User: The binder covers a surface of strands, loops and a little helix on the DUF5675 domain-containing protein from Marinomonas.

Target: MGNNTHVRIKLDRQETSANATRGVLTIGGKAGTWYILEPSGPDSTMEGSDQRIPQGTYRVTSYSSPKYPDAFELKDVPGRTYILIHPGNFHSNTEGCLMPGKVKMSDNNDLAVGRSRVAFNEIKAHLAGAQRITIEISNSMTGDASE

Starting binder: MSREASSITLRAIRSLLTPEGLEYLRQHADEIAERLQEIARGTSDQSGAGERIVEFLDAVDDGDLEAARTTFDALERFIREHRRQ

In silico complex, binder last:
């Protein structure tokens, strides 16, 4: 049915706070946008740091575990393992992963997302049948202090 | 948002916690999220209110009316208990 041999995801990180990074995710050739919540910066290659992963392009594969029976994993992230895309609304829901949302949820102190399971299922549907999936992650944080 | 506007919004959402109304809430969930976040900004604990908003929206998205009622009760109680003086 589908002819999606290579699906290209782009994640453009736009906001950061003390504990989180939030960006906009798009999928090439598909309508719609989603938000992604990640740990705060700086970009880190240190395993277990609870910091966002470095900018770059990573291959994405299906992942399954008892805790996340339906997830995706970013492969070959420098210094990092088990960087997943999975549902979650707050930075405390994970220690390094990417959590999609339909809506921004936030206060002045912290970034969050809402309706994460809906967002995840929509993204999953767009990835179905792909032979190759990649995600390109870019830092475009604006309106926040640079450090 | 004024106390009156907040009360009207919360009552309107409460009236939709029925089998038929739940579908309306799901279809308008992004707008509902924005309205509830405006109310949360008027509380002394915006983060705690936000957590309860997320739980309510998840229950709505699951189509689970009992969970939606329970989480909305918790959200309303939290807002009342943390209303700015």
């Amino acid at each position: 049915m589908g002819n999606n041999t290579h699906v290209r995801i782009k994640l453009d990180r736009q906001e950061t706070s003390a504990n989180a990074t939030r960006g906009v995710l798009t999928i090439g050739g598909k309508a719609g946008t989603w938000y992604i919540l990640e740990p705060s910066g700086p970009d880190s290659t240190m395993e277990g740091s609870d910091q966002r992963i470095p900018q770059g392009t990573y291959r994405v594969t299906s992942y399954s575990s008892p805790k996340y029976p339906d997830a995706f994993e970013l492969k070959d992230v420098p210094g990092r393992t088990y960087i997943l895309i999975h549902p979650g609304n707050f930075h405390s829901n994970t220690e390094g992963c990417l959590m999609p949302g339909k809506v921004k949820m936030s206060d002045n102190n912290d970034l969050a997302v809402g309706r994460s399971r809906v967002a995840f299922n929509e993204i999953k549907a767009h990835l179905a049948g792909a032979q190759r999936i990649t995600i390109e992650i870019s830092n475009s944080m604006t309106g926040d202090a640079s450090e | 948002m004024s106390r009156e506007a907040s009360s009207i919004t919360l009552r309107a959402i409460r009236s939709l916690l029925t089998p038929e109304g739940l579908e309306y809430l799901r279809q308008h969930a992004d707008e509902i999220a924005e309205r509830l976040q405006e109310i949360a900004r008027g509380t002394s604990d915006q983060s705690g209110a936000g957590e309860r908003i997320v739980e309510f929206l998840d229950a709505v998205d699951d189509g689970d009316l009992e969970a939606a009622r329970t989480t909305f009760d918790a959200l309303e109680r939290f807002i009342r208990e943390h209303r700015r003086q």

How do they meet?

Advisor: All structures and binding effects here are computed, not measured. Binder helix 2 lies along the target strand from V103 to S106, while helix 3 covers the target's F90 and M105 and offers acidic side chains to R115 and R117. The binder has 85 residues, so higher numbers always belong to the target. Each mutant is built on, and compared with, the best design so far.

User: What do Q46E and E51M do?

Advisor: They are predicted to be harmless, with no gain, so the start stays. Loop position 46 still only grazes the target, and M51 rests on F90 as the glutamate did. D58 trades its salt bridge with R117 for a hydrogen bond to N89.

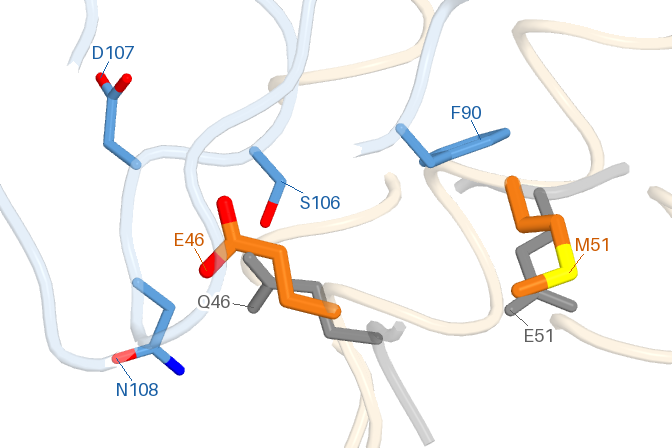
Q46E and E51M near target F90, S106, D107 and N108, with old side chains gray, new ones orange and target residues blue. Here and below, any dashes link polar atoms that lie close in one sampled model; a bond that most other predictions lack is treated as absent in the text.

User: And D58I, in helix 3?

Advisor: It is predicted to be very damaging, leaving no reliable pose. D58 lies against R117 and pairs with its charge, which a branched hydrocarbon cannot do.

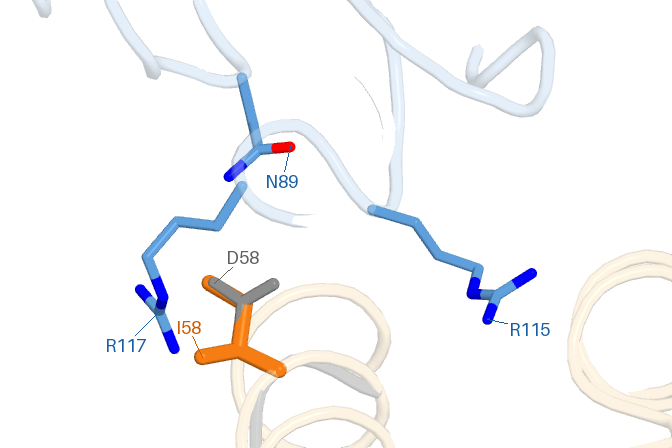
D58I laid onto the earlier pose, near target N89, R115 and R117.

User: What about A29Q, D30E and Q37K in helix 2?

Advisor: Predicted affinity decreases sharply, and the binder cannot be placed with confidence. Originally, A29 sits against R115, D30 touches V103 and pairs with R115, and Q37 hydrogen bonds to the backbone of K104 and S106. Longer side chains may not fit, but the blame cannot be divided.

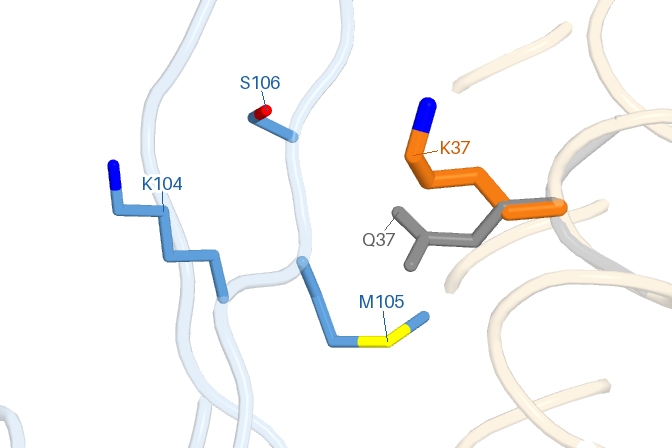
Q37K laid onto the earlier pose, beside target K104, M105 and S106.

User: R26N, E51Q and L57R?

Advisor: This mutant is predicted to bind far more weakly, with no dependable pose. R26 only brushes R115 and E51 rests on F90. L57 lies against R115, so an arginine there could bring like charges together, though it is not tested alone.

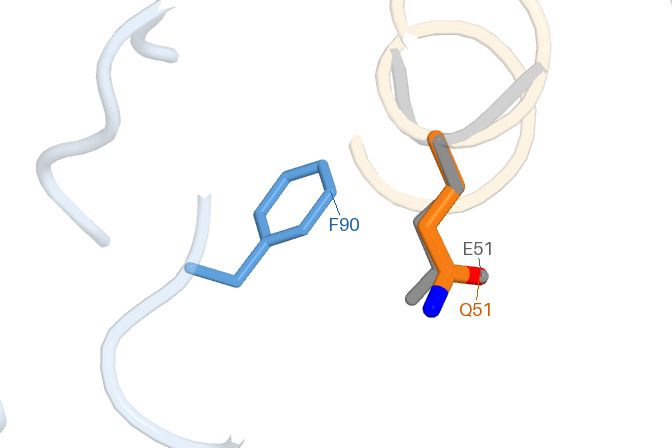
E51Q laid onto the earlier pose, beside target F90.

User: How about R26Y with L57I?

Advisor: The pair is predicted to be very harmful, and the placement is again uncertain. Both positions neighbor R115. Isoleucine branches closer to the backbone than leucine and may fit poorly, but the tyrosine could also be responsible.

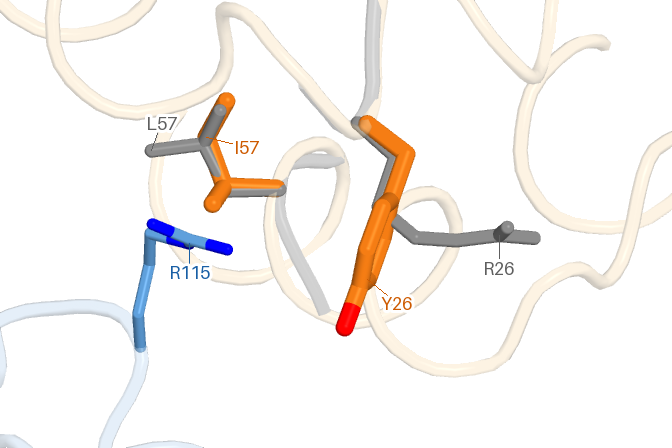
R26Y and L57I laid onto the earlier pose, near target R115.

User: S47M and D61Q?

Advisor: Predicted affinity decreases steeply, and no convincing complex emerges. Loop residue S47 hardly reaches D107, whereas D61 forms a salt bridge with R115 and touches V118. Losing that charge is the likelier cause.

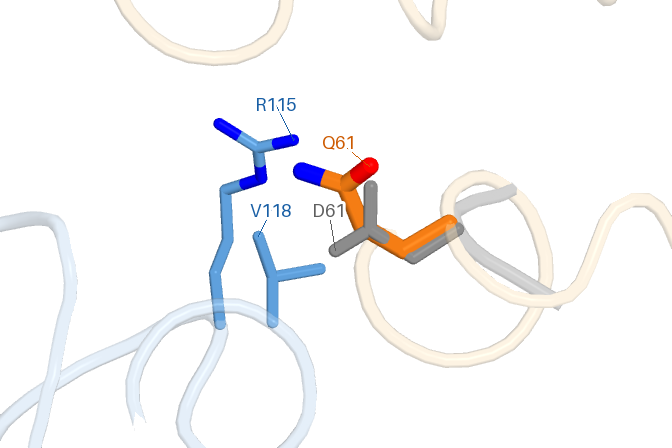
D61Q laid onto the earlier pose, near target R115 and V118.

User: What happens with T43V and E51Y?

Advisor: They are predicted to be helpful, and this becomes the best design so far. Loop position 43 has no lasting target contact before or after. Y51 lies on F90 as E51 did, and an aromatic ring may suit that partner better, although neither mutation is isolated.

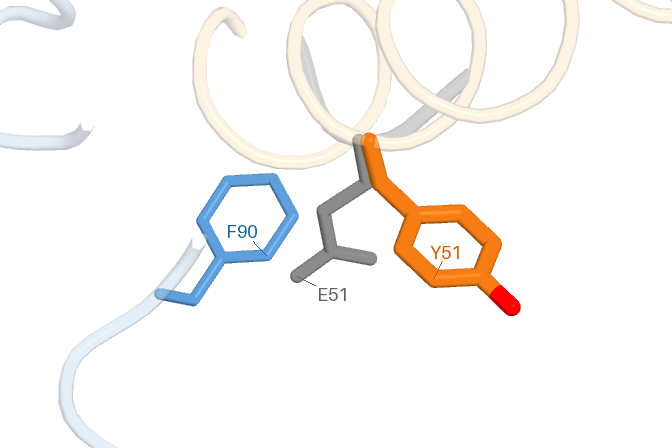
E51Y beside target F90.

User: And D58S?

Advisor: It is predicted to bind more weakly. In the current model, D58 only grazes N89, R115 and R117, and serine keeps just a touch on N89. The S47 backbone gains a hydrogen bond to D107, but D62 loses its salt bridge with R117. Negative charge at 58 may help hold that arginine in place.

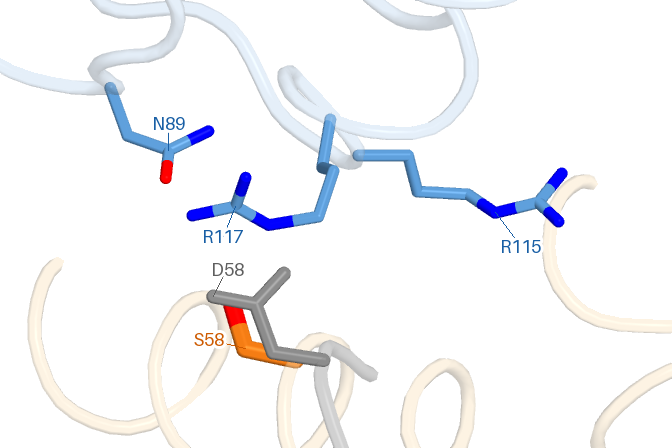
D58S near target N89, R115 and R117.

User: G50Y with L57F?

Advisor: Together they are predicted to be highly damaging. G50 lightly touches F90 and M105, while Y50 presses on M105, S106 and D107. F57 retains little of leucine's contact with R115. The added bulk may keep helix 3 from settling.

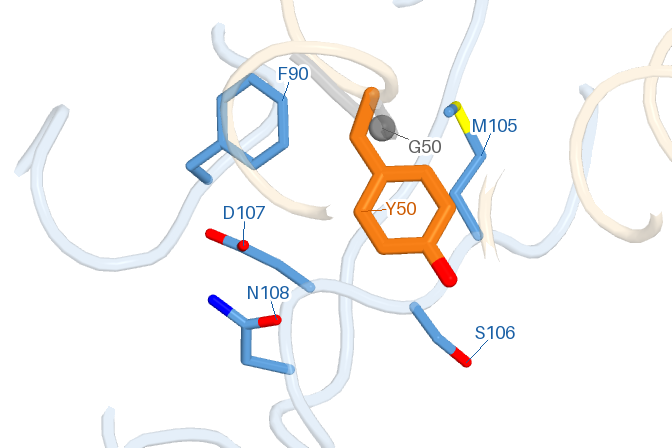
G50Y near target F90, M105, S106 and D107.

User: What about L57F alone?

Advisor: Predicted affinity decreases, though less than for the pair, suggesting that G50Y adds its own cost. F57 lies against R115 as leucine does, and the S47 backbone gains a hydrogen bond to N108, so the contacts do not explain the loss.

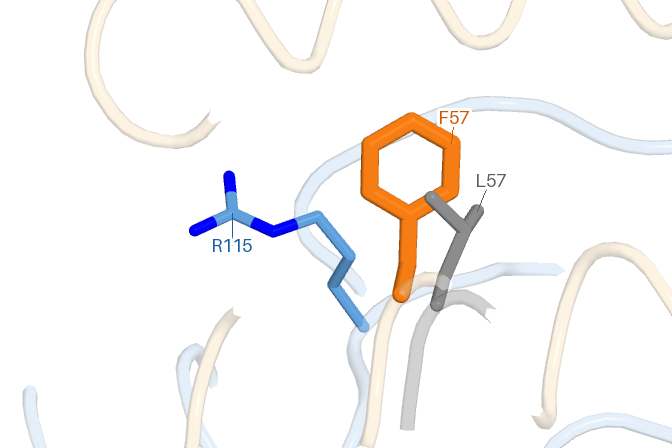
L57F beside target R115.

User: S47H, V54L and D62Q?

Advisor: This combination is predicted to be harmful. H47 gains hydrogen bonds to D107 and, through its backbone, N108, while L54 keeps valine's contacts with N89, F90 and M105. However, Q62 gives up the salt bridge with R117, and Y51 leaves F90. Those losses may outweigh the new bonds.

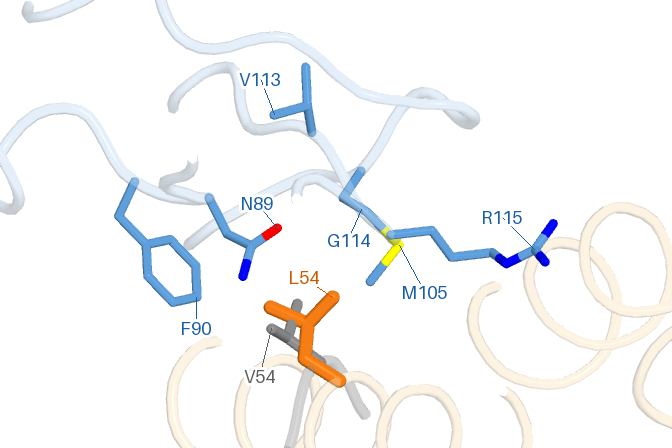
V54L near target N89, F90 and M105.

User: What does D30N do?

Advisor: It is predicted to be advantageous and is carried forward. Aspartate touches V103 and pairs with R115, whereas asparagine hydrogen bonds to both R115 and the K102 backbone. An amide can donate as well as accept hydrogen bonds, which may suit this spot better than a charge of similar size.

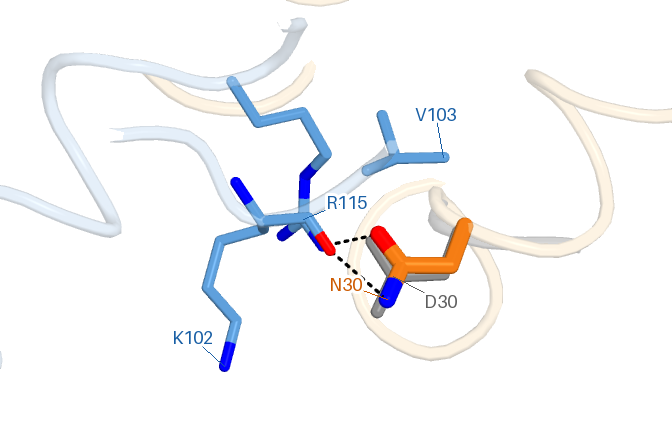
D30N near target K102, V103 and R115.

User: And R26K, in helix 2?

Advisor: It is predicted to be tolerated, without benefit, so it is not adopted here. Both side chains are positive and only skim R115.

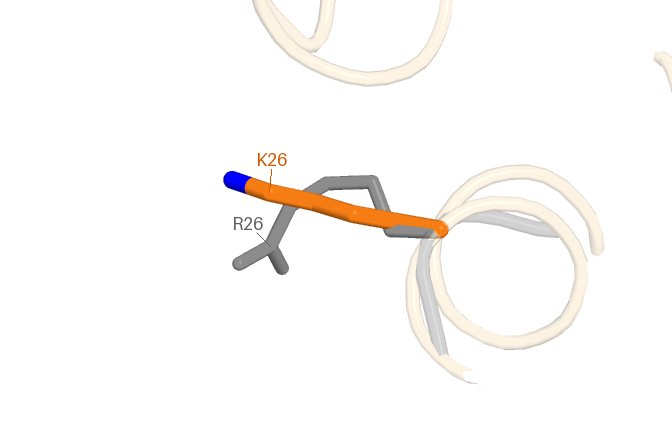
R26K, with no target residue close enough to be drawn.

User: Q37T with D61E?

Advisor: The mutant is predicted to bind much more weakly. T37 still touches M105 but loses the hydrogen bonds to the K104 and S106 backbone, probably because it is too short. E61 keeps its contacts with R115 and V118. N30 now touches V103, but A33 leaves V103 and L57 leaves R115. Either mutation could contribute.

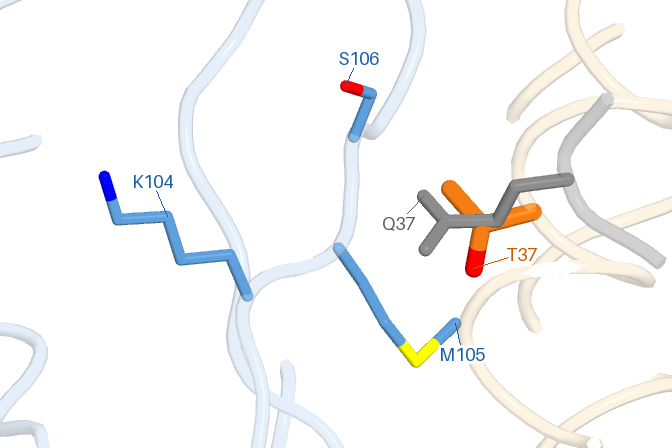
Q37T beside target K104, M105 and S106.

User: R26K, A49V and R83W?

Advisor: Predicted affinity increases, and all three are kept. K26 still skims R115, position 83 has no stable target contact either way, and V49 now brushes D107. The backbones of G48, G50 and Y51 gain hydrogen bonds to D107, plausibly because the start of a helix offers free NH groups to an acidic side chain. Since R26K alone is neutral, the benefit probably involves A49V or R83W.

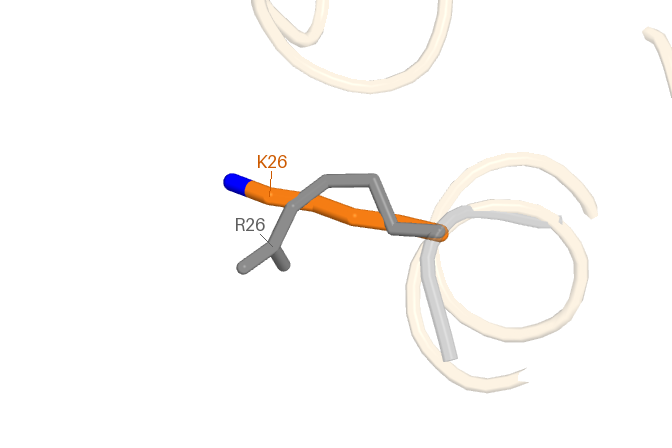
R26K, shown without target residues because none is close enough.

User: How about A33L and Q37W?

Advisor: They are predicted to be very harmful. The pose shifts, and L33 meets M105 and G114 instead of alanine's partner, V103. W37 spreads over F90, M105 and S106 but lacks glutamine's hydrogen bond to the K104 backbone. The binder's backbone bonds to D107 also vanish, suggesting that the bulk displaces it.

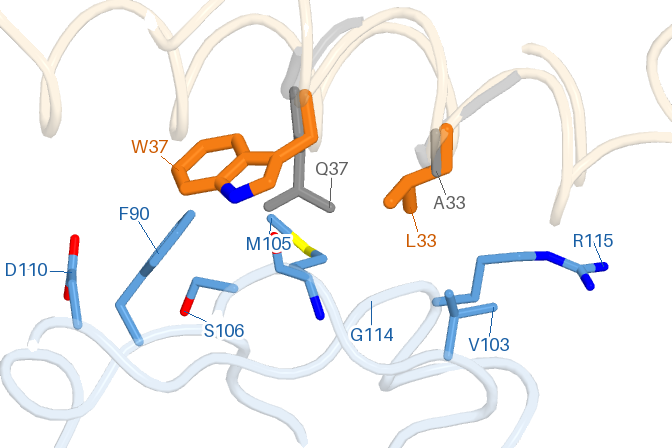
Q37W and A33L near target F90, V103, M105 and G114, with the old binder laid onto the new pose.

User: A29K and N30Q?

Advisor: Predicted affinity decreases greatly, with no trustworthy pose. A29 sits against R115, where lysine would add size and like charge. N30 touches K102 and hydrogen bonds to R115, and glutamine may be too long to do the same.

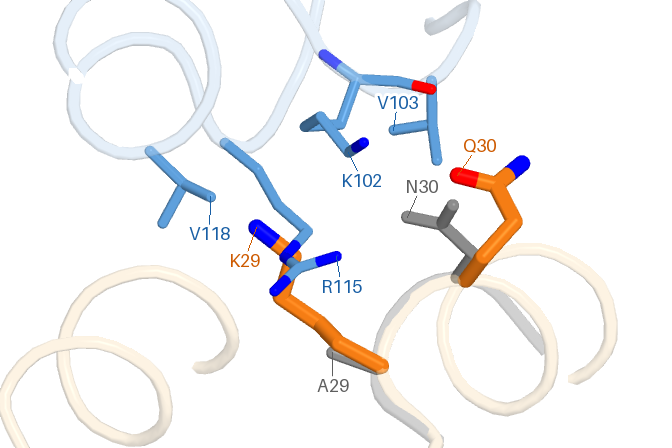
N30Q and A29K laid onto the earlier pose, near target K102, V103 and R115.

User: K26R, Y51D and D58E?

Advisor: This set is predicted to be severely damaging. Position 26 still grazes R115, and E58 keeps the salt bridge with R117. D51, however, loses tyrosine's contact with F90 and puts negative charge near D107. S47 gains a hydrogen bond to D107, but those from the backbone at 48, 50 and 51 disappear. Repulsion from D51 is a plausible cause.

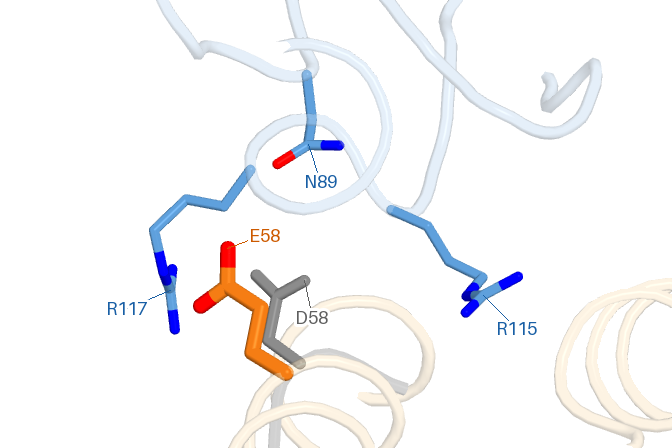
D58E near target N89, R115 and R117.

User: And A33L with I53T?

Advisor: The mutant is predicted to bind more weakly. L33 keeps V103 and also reaches M105 and G114, while the smaller, polar T53 loses isoleucine's hold on M105. S47 again bonds to D107 as the backbone bonds there are lost. Both mutants containing A33L lose these, hinting that leucine crowds the interface.

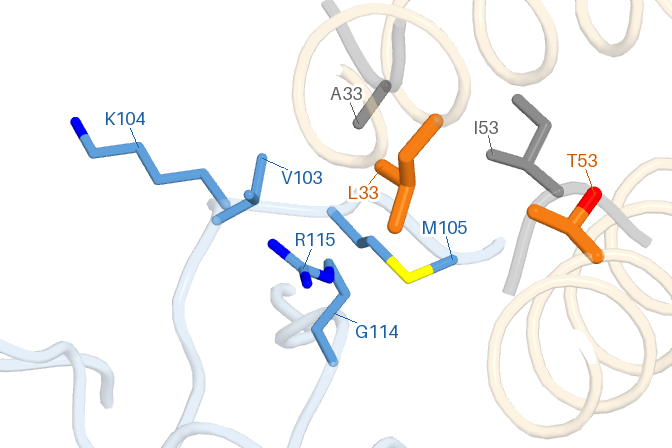
A33L and I53T near target V103, M105 and G114.

User: Which design is best overall, and what does this target want?

Advisor: The best carries R26K, D30N, T43V, A49V, E51Y and R83W. It is predicted to bind far more tightly than the start, with a confidently modelled interface.

Final binder: MSREASSITLRAIRSLLTPEGLEYLKQHANEIAERLQEIARGVSDQSGVGYRIVEFLDAVDDGDLEAARTTFDALERFIREHWRQ

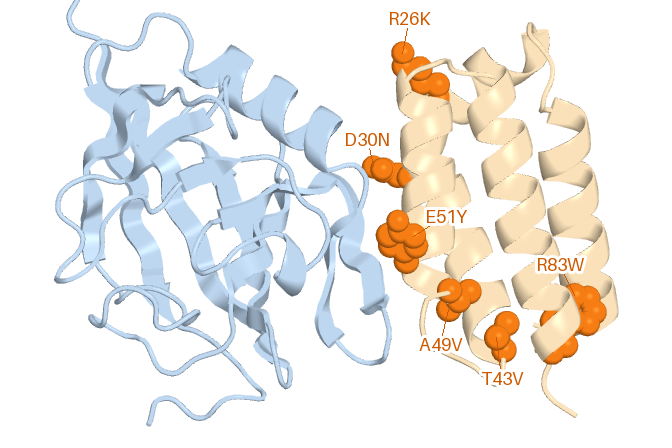
The final complex, with the target pale blue, the binder pale orange and side chains that differ from the start as orange spheres.

The predictions favor nonpolar I53 and V54 against the target's M105, Y51 on F90, and leucine at 57 beside R115. They favor acidic D58 and D62 facing R117, and D61 facing R115. Along the target strand, they favor the amides N30 near K102 and R115, and Q37 at the K104 backbone. The target's D107 appears best served by the binder's backbone around the start of helix 3.

They disfavor removing those acidic charges or putting phenylalanine at 57. On evidence from combined mutations only, they also favor keeping A29, A33 and G50 small, and avoiding aspartate at 51 or new positive charge against R115.